Designing a minibinder for a MarR family regulator

A lone tryptophan sits among the many arginines of a largely helical site on the target, a DNA-binding MarR family transcriptional regulator from Roseobacteraceae. Every structure and every effect on binding described here is a computed prediction, not a measurement.

The target sequence is: MTAAKDRVRLWLRLLKVVRGIEHQLRDNLRRDYNTTLPRFDVMSALSRHPEGLKMSQLSGVLRVSNGNVTGIADRLSDEGFVERIAVPGDRRATRLRLTREGEAEFARQALSHEKWVDLMLTDVTPEDARAMAARLQAFADAADRADMEMNKKEPENAQ

The starting minibinder, 91 residues long, is: MTEEELDRYFEEFEEAYESGKLDEVFDRDDGIQDLADDALSFLIDQWEKGEPIDEEKFQRYIDRLEKYSGGEYAKEAIAFLRFVAEFLKSQ

Here is the predicted structure of the unmutated complex.
Amino acid sequence: MTAAKDRVRLWLRLLKVVRGIEHQLRDNLRRDYNTTLPRFDVMSALSRHPEGLKMSQLSGVLRVSNGNVTGIADRLSDEGFVERIAVPGDRRATRLRLTREGEAEFARQALSHEKWVDLMLTDVTPEDARAMAARLQAFADAADRADMEMNKKEPENAQ
Amino acid sequence: MTEEELDRYFEEFEEAYESGKLDEVFDRDDGIQDLADDALSFLIDQWEKGEPIDEEKFQRYIDRLEKYSGGEYAKEAIAFLRFVAEFLKSQ
């Protein structure tokens, strides 16, 4: 068995775990809040920014297109959870922000989300969770460092 | 399946994921993602047991995904599942 095949097997097991957790979160959000995971993620990002986020900032955080974020924001606004606010000094720019009702709704969903994740991972001790998270962070940092080294090697003598 | 064909399926999935099309579909109705996750779990469970993939059952998952919401937005999920299935068969 080669090392490359062992790493692919690790990746597939990680993928199954992540997708299984996400599947359960989607089921629970639909059942208890009649909402979707993308809506939860938008509200989560906005909850960390009481000053509001521009559409481009929100798309960047969520890895969604500006058009896709617009559709989600419109539905959340129709439901009274999100509002658009003007940017002082730039009348063409708007920010998205949770309303008071949106903050309250997200707080309820976030509390449930935390409990659901905790239950799904109950067999992982806090010590093991910290060690595993550190290991995964080290992999992410190494990938970022490799990308930076590749970018530094671009040719500068193009004609 | 060649290695180049596997890479192509993976690139198509990455492009769809980065475009946000899957998230738009899931925002309207996340039942298609539930079907896709069930199909993924089925593939991995077969592989973990050392069993050959039941192609008829896998095709039933694909057929359900194609019919979900009129087949719109299902292509990206199907491309991903086909990539995984072909990779696992090559093991």

Each step makes one or two replacements in the incumbent, the best binder so far. They carry forward only if the variant becomes the new incumbent.

1. Do D30V and I44D leave binding unchanged? No, predicted binding goes down. Both lie in the binder's second helix, where one removes a negative charge and the other puts one in place of a hydrophobic side chain. Neither the starting design nor the variant can be placed reliably on the target, so contacts cannot explain the loss.

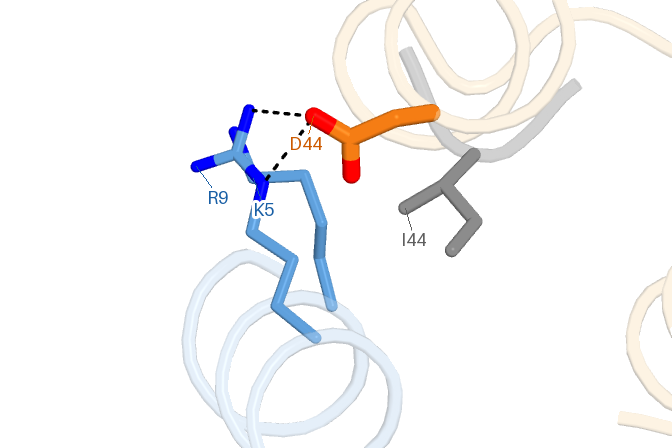
The binder's I44D replacement, with the old side chain in gray, the new one in orange, and target residues Lys5 and Arg9 in blue. Each close-up shows one of several predicted models, with close polar atoms joined by dashes; the text follows the consensus of the predictions, so the two can differ.

2. Does D34E improve binding to the target? No, it is predicted to make binding worse. This second-helix side chain keeps its charge and grows by one methylene group. The binding geometry is uncertain with either acid, which leaves the cause open.

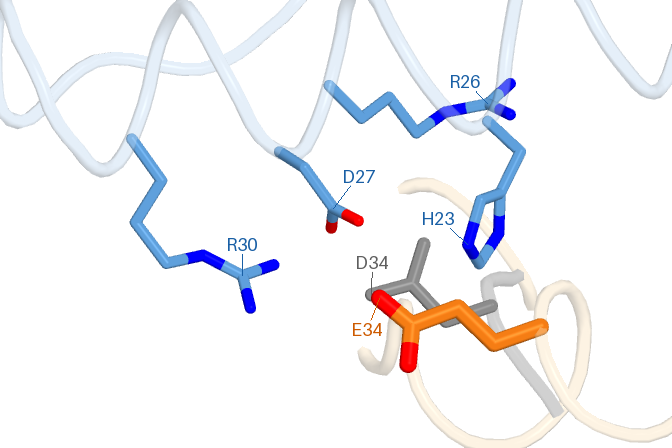
D34E with the target's His23, Arg26, Asp27 and Arg30.

3. Would you keep the variant with Q33D and Q91D or drop it? Either way, since computed binding hardly shifts. Acids replace neutral amides in the second helix and at the binder's C-terminus, but no clear docking arrangement emerges. The starting design remains the incumbent.

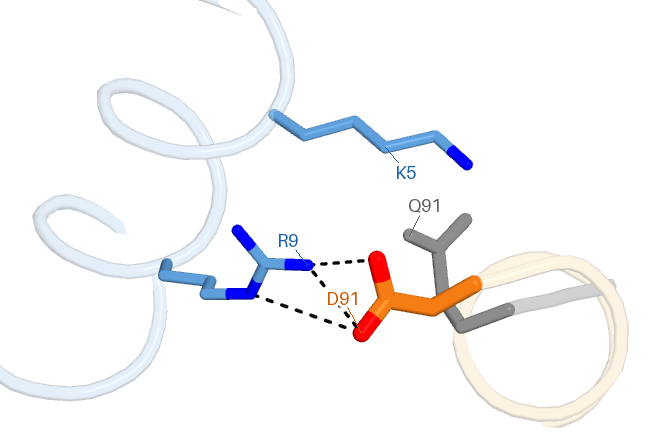
Q91D with the target's Lys5 and Arg9.

4. Do D37Q and Q91W leave binding unchanged? No, modelled binding falls. The second helix loses a charge while the last residue gains a large aromatic ring. With no dependable structure of the complex, the loss cannot be traced to either replacement.

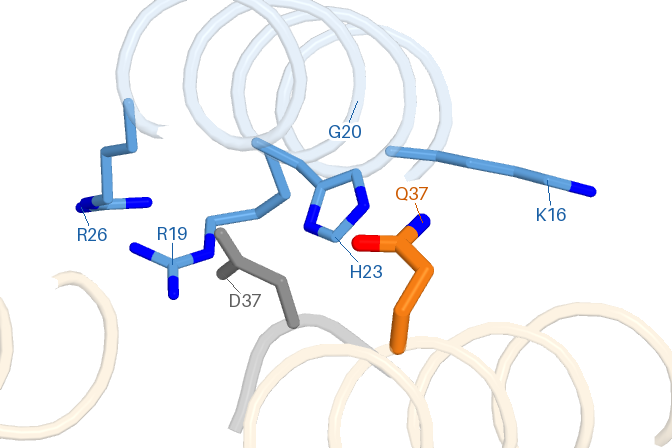
D37Q with the target's Lys16, Arg19, His23 and Arg26.

5. Do D27E and D34T improve binding? No, the prediction is that they weaken it. One second-helix aspartate becomes a longer acid, and another becomes neutral, branched threonine. Threonine is generally a modest helix former, but the binder's placement is still too uncertain to support an explanation.

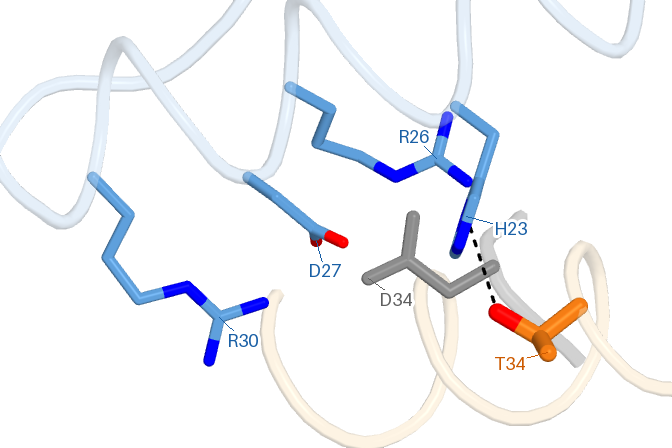
D34T with the target's His23, Arg26, Asp27 and Arg30.

6. Would you keep the variant with Q33K and D34Y or drop it? Keep it, because predicted binding improves, and both replacements enter the incumbent. The binder now takes a well-defined position. Tyr34, on its second helix, lies against the target's His23 and Arg26 and hydrogen bonds to the target's Asp27. The binder's Lys33 comes close to that same Arg26, a normally unfavorable meeting of positive charges. Tyrosine's broad ring and hydroxyl offer a plausible source of the gain, although this step does not separate the two replacements.

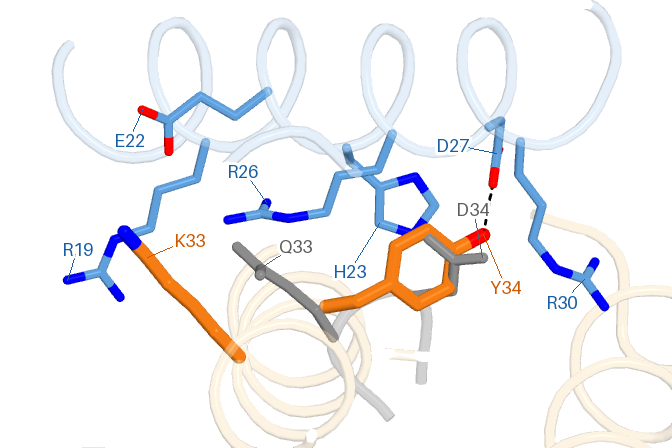
D34Y and Q33K with the target's Arg19, Glu22, His23, Arg26, Asp27 and Arg30.

7. Do D30N and W47F leave binding unchanged? No, computed binding drops sharply. In the incumbent's second helix, Asp30 forms a salt bridge with the target's Arg26 and touches its Pro38, while Trp47 rests on the target's Arg9. Asparagine lacks the charge for that bridge, and phenylalanine offers less surface than tryptophan. Either change could be why the variant no longer docks convincingly.

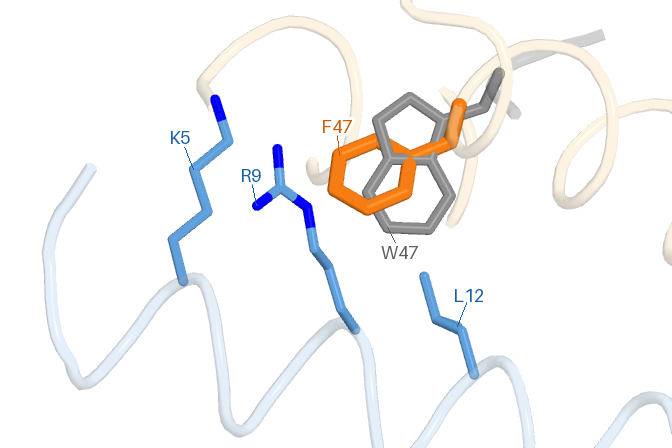
W47F with the target's Lys5, Arg9 and Leu12.

8. Do D27P and D30E improve binding? No, binding is expected to worsen. The binder's Asp27 pairs with the target's Arg39 and hydrogen bonds to its Thr36. A proline side chain can do neither and may disturb the second helix, while the longer Glu30 may fit less well against the target's Arg26. The variant has no reliable placement, so both remain possibilities.

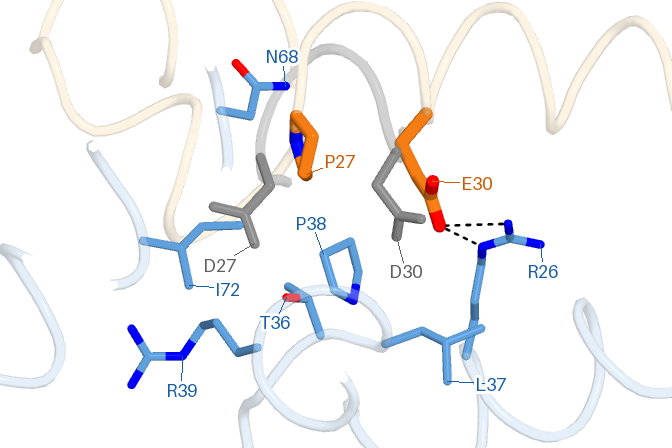
D30E and D27P with the target's Arg26, Thr36, Pro38 and Arg39.

9. Would you keep the E48R variant or drop it? Drop it, as predicted binding suffers badly. Glu48, late in the binder's second helix, makes salt bridges with the target's Arg13 and Lys16. With arginine there, the complex loses its defined arrangement. The likely reason is that reversing the charge turns attraction to this basic patch into repulsion.

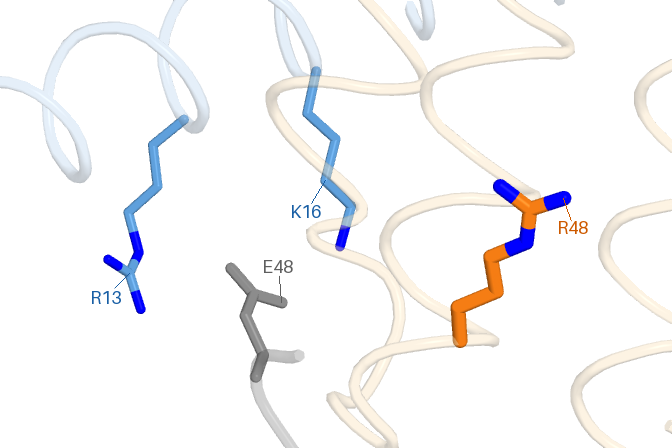
E48R with the target's Arg13 and Lys16.

10. Does D23E leave binding unchanged? No, modelled binding goes up, and Glu23 joins the incumbent. Asp23, in a binder loop, has a backbone hydrogen bond with the target's Arg75, whereas Glu23 makes no lasting contact with the target. The whole binder shifts, bringing its Phe26, Asp30 and Phe87 against the target's Ile72, Thr36 and Trp11, respectively. In exchange, its Glu24, Leu40 and Glu48 give up interactions with the target's Arg39, Arg19 and Lys16. The benefit seems indirect and may come from the new hydrophobic packing.

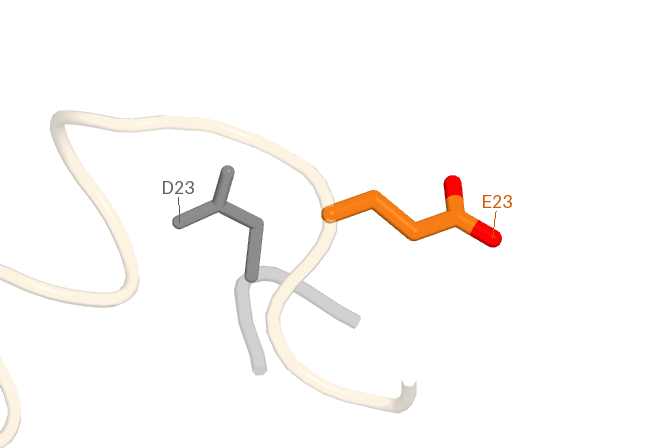
The old and new side chains of the binder's D23E replacement.

11. Do E48N and Q91W improve binding? No, they make predicted binding much worse. The binder's Glu48 still pairs with the target's Arg13, while its terminal Gln91 only grazes the target's Lys5 and Val8. The variant cannot be positioned with confidence. Losing the salt bridge would fit step 9, but Q91W also appears in the losing pair of step 4, so the bulky ring may share the blame.

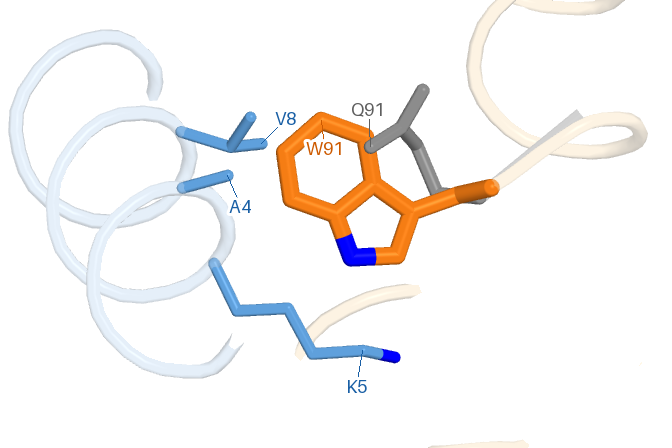
Q91W with the target's Ala4, Lys5 and Val8.

12. Would you keep the variant with L40K and F87V or drop it? Drop it, since computed binding falls steeply. Leu40, in the binder's second helix, brushes the target's Arg19, and Phe87, in the fourth helix, sits against the target's Val8 and Trp11. Lysine would bring a positive charge toward an arginine, and valine may be too short to reach the hydrophobic patch. Either could account for the loss of a settled binding position.

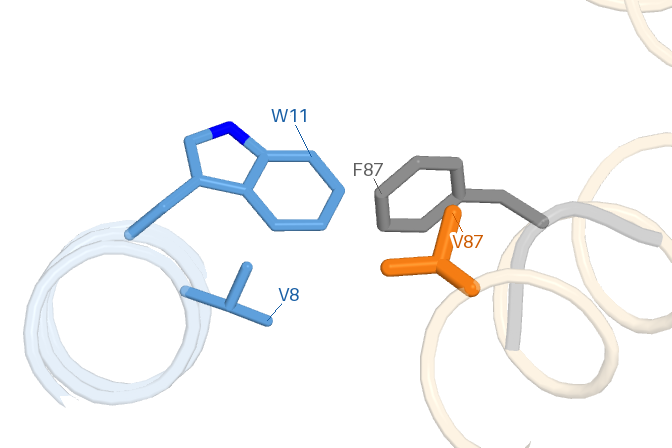
F87V with the target's Val8 and Trp11.

13. Does W47V leave binding unchanged? No, predicted binding goes down a long way. The binder's Trp47 now spreads across Val8, Arg9 and Leu12 of the target, and with valine no trustworthy complex forms. This replacement is made alone, so position 47 matters in its own right. A small branched side chain probably cannot cover the surface that the indole ring does.

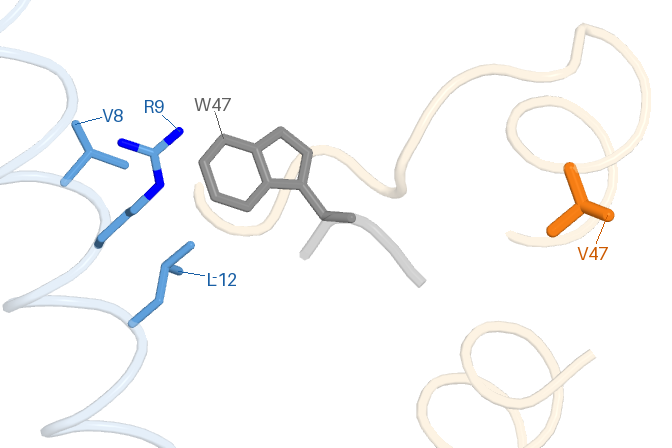
W47V with the target's Val8, Arg9 and Leu12.

14. Does D30E improve binding? No, it weakens binding in the model. The binder's Asp30 touches the target's Thr36, whereas Glu30 leans on the target's Arg26, and the binder moves. Its Leu40, Val84 and Phe87 gain contacts with the target's Arg19, Leu12 and Lys5. However, its Asp38 loses a hydrogen bond to the target's His23, and its Trp47 and Phe87 come away from the target's Leu12 and Trp11. The extra length appears to cost aromatic packing at the far end of the interface.

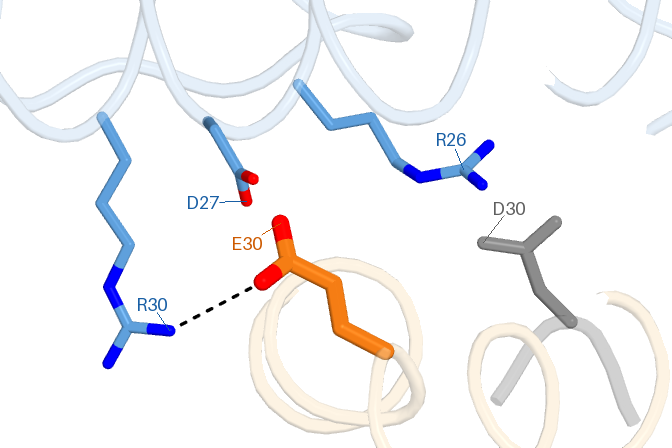
D30E with the target's Arg26, Asp27 and Arg30.

15. Would you keep the variant with S41I and Y73H or drop it? Keep it, because binding is predicted to improve, making this the incumbent. In the second helix, Ser41 scarcely reaches the target's Lys16, but Ile41 lies against both Lys16 and Arg19, whose long carbon stems can accommodate a hydrophobic neighbor. In the fourth helix, Tyr73 contacts the target's Pro38, Val64 and Asn68, of which His73 retains only Val64. The binder's Glu48 also regains its bridge to the target's Lys16, while its Asp30 leaves the target's Thr36. The gains plausibly outweigh the lost contacts, though neither replacement is tested alone.

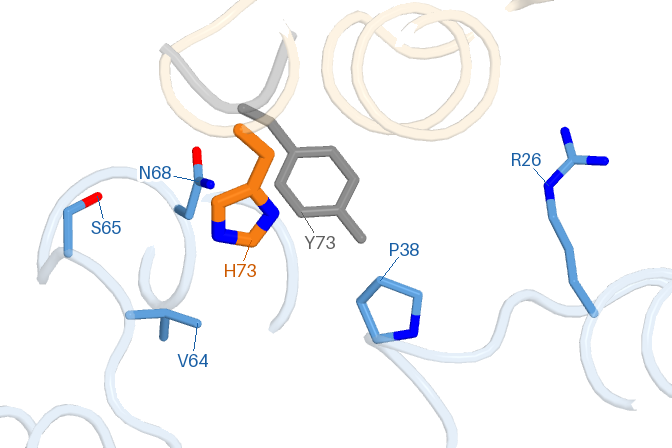
Y73H with the target's Pro38, Val64, Ser65 and Asn68.

16. Do D38L and H73D leave binding unchanged? No, computed binding rises, and both pass into the incumbent. On the second helix, Leu38 packs against the target's His23, to which Asp38 was hydrogen bonded. The binder's Asp73 keeps contact with the target's Val64 and adds hydrogen bonds to its Asn68 and to both the backbone and side chain of its Ser65. A short carboxylate seems well suited to these donors, though the leucine may also contribute. The gain comes even with the binder's Lys33 again near the target's Arg26.

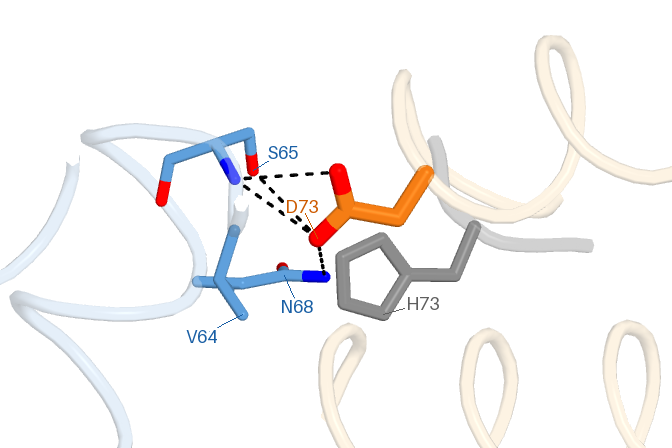
H73D with the target's Val64, Ser65 and Asn68.

17. Does F26L improve binding? No, predicted binding gets worse. Phe26, early in the binder's second helix, covers the target's Asn68, Gly71, Ile72 and Arg75. Leu26 retains Asn68 and Ile72 but trades the others for the target's Val64 and Val69, and the binder's Asp73 loses touch with Val64. A flat ring probably fits the helix surface left open by glycine better than a branched side chain does.

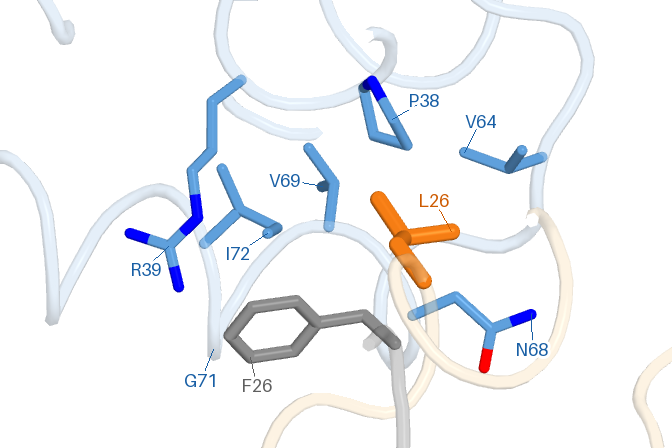
F26L with the target's Val64, Asn68, Val69, Gly71 and Ile72.

18. Would you keep the Y34E variant or drop it? Keep it, as modelled binding improves and it becomes the incumbent. Like the tyrosine, the binder's Glu34 hydrogen bonds to the target's His23 and rests on its Arg26. It gives up packing against His23 and the hydrogen bond to the target's Asp27, but gains a salt bridge with the target's Arg30. Tyr9, in the binder's first helix, also picks up a hydrogen bond to His23. These new polar contacts probably explain the gain. The same glutamate loses in step 2, which suggests that it helps only once the rest of the interface holds it in position.

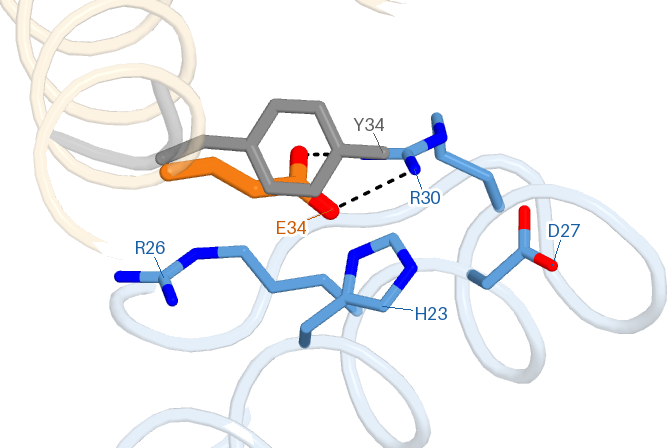
Y34E with the target's His23, Arg26, Asp27 and Arg30.

The design from step 18 is the best overall and is predicted to bind far better than the start, with a well-defined interface. It carries D23E, Q33K, D34E, D38L, S41I and Y73D.

Its sequence is: MTEEELDRYFEEFEEAYESGKLEEVFDRDDGIKELADLALIFLIDQWEKGEPIDEEKFQRYIDRLEKYSGGEDAKEAIAFLRFVAEFLKSQ

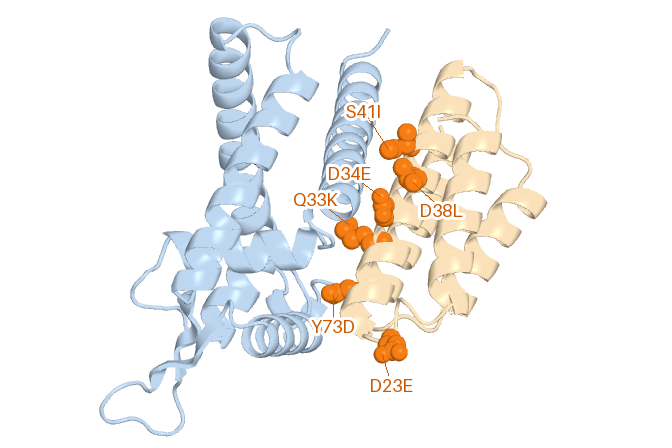
The whole final complex, with the target in pale blue, the binder in pale orange, and side chains that differ from the start as orange spheres.

The predictions favor a binder that lines up acids along this target's basic surface, mostly from its second helix. The binder's Glu24, Asp27, Asp30 and Glu34 pair with the target's Arg75, Arg39, Arg26 and Arg30, respectively. Further along, Asp37 meets the target's Arg19 and Arg26, Asp45 its Lys16, and Glu48 its Arg13 and Lys16. At binder position 73, a short acid supplies hydrogen bonds to the target's Ser65 and Asn68.

They also favor large aromatic side chains near both ends of the interface, with the binder's Phe26 over the target's Gly71 and Ile72, Trp47 on its Leu12, and Phe87 against its Val8 and Trp11. Between them, the binder's aliphatic Leu38, Ile41 and Ile44 follow the target helix from His23 back to Leu12.

The clearest things to avoid, according to the predictions, are a positive charge at binder position 48, a smaller aliphatic residue in place of the ring at 26 or 47, and a longer acid at 30. Proline at 27, neutral residues at 30 or 48, lysine at 40, aspartate at 44, valine at 87 and tryptophan at 91 are also suspect, though each is seen only alongside another replacement.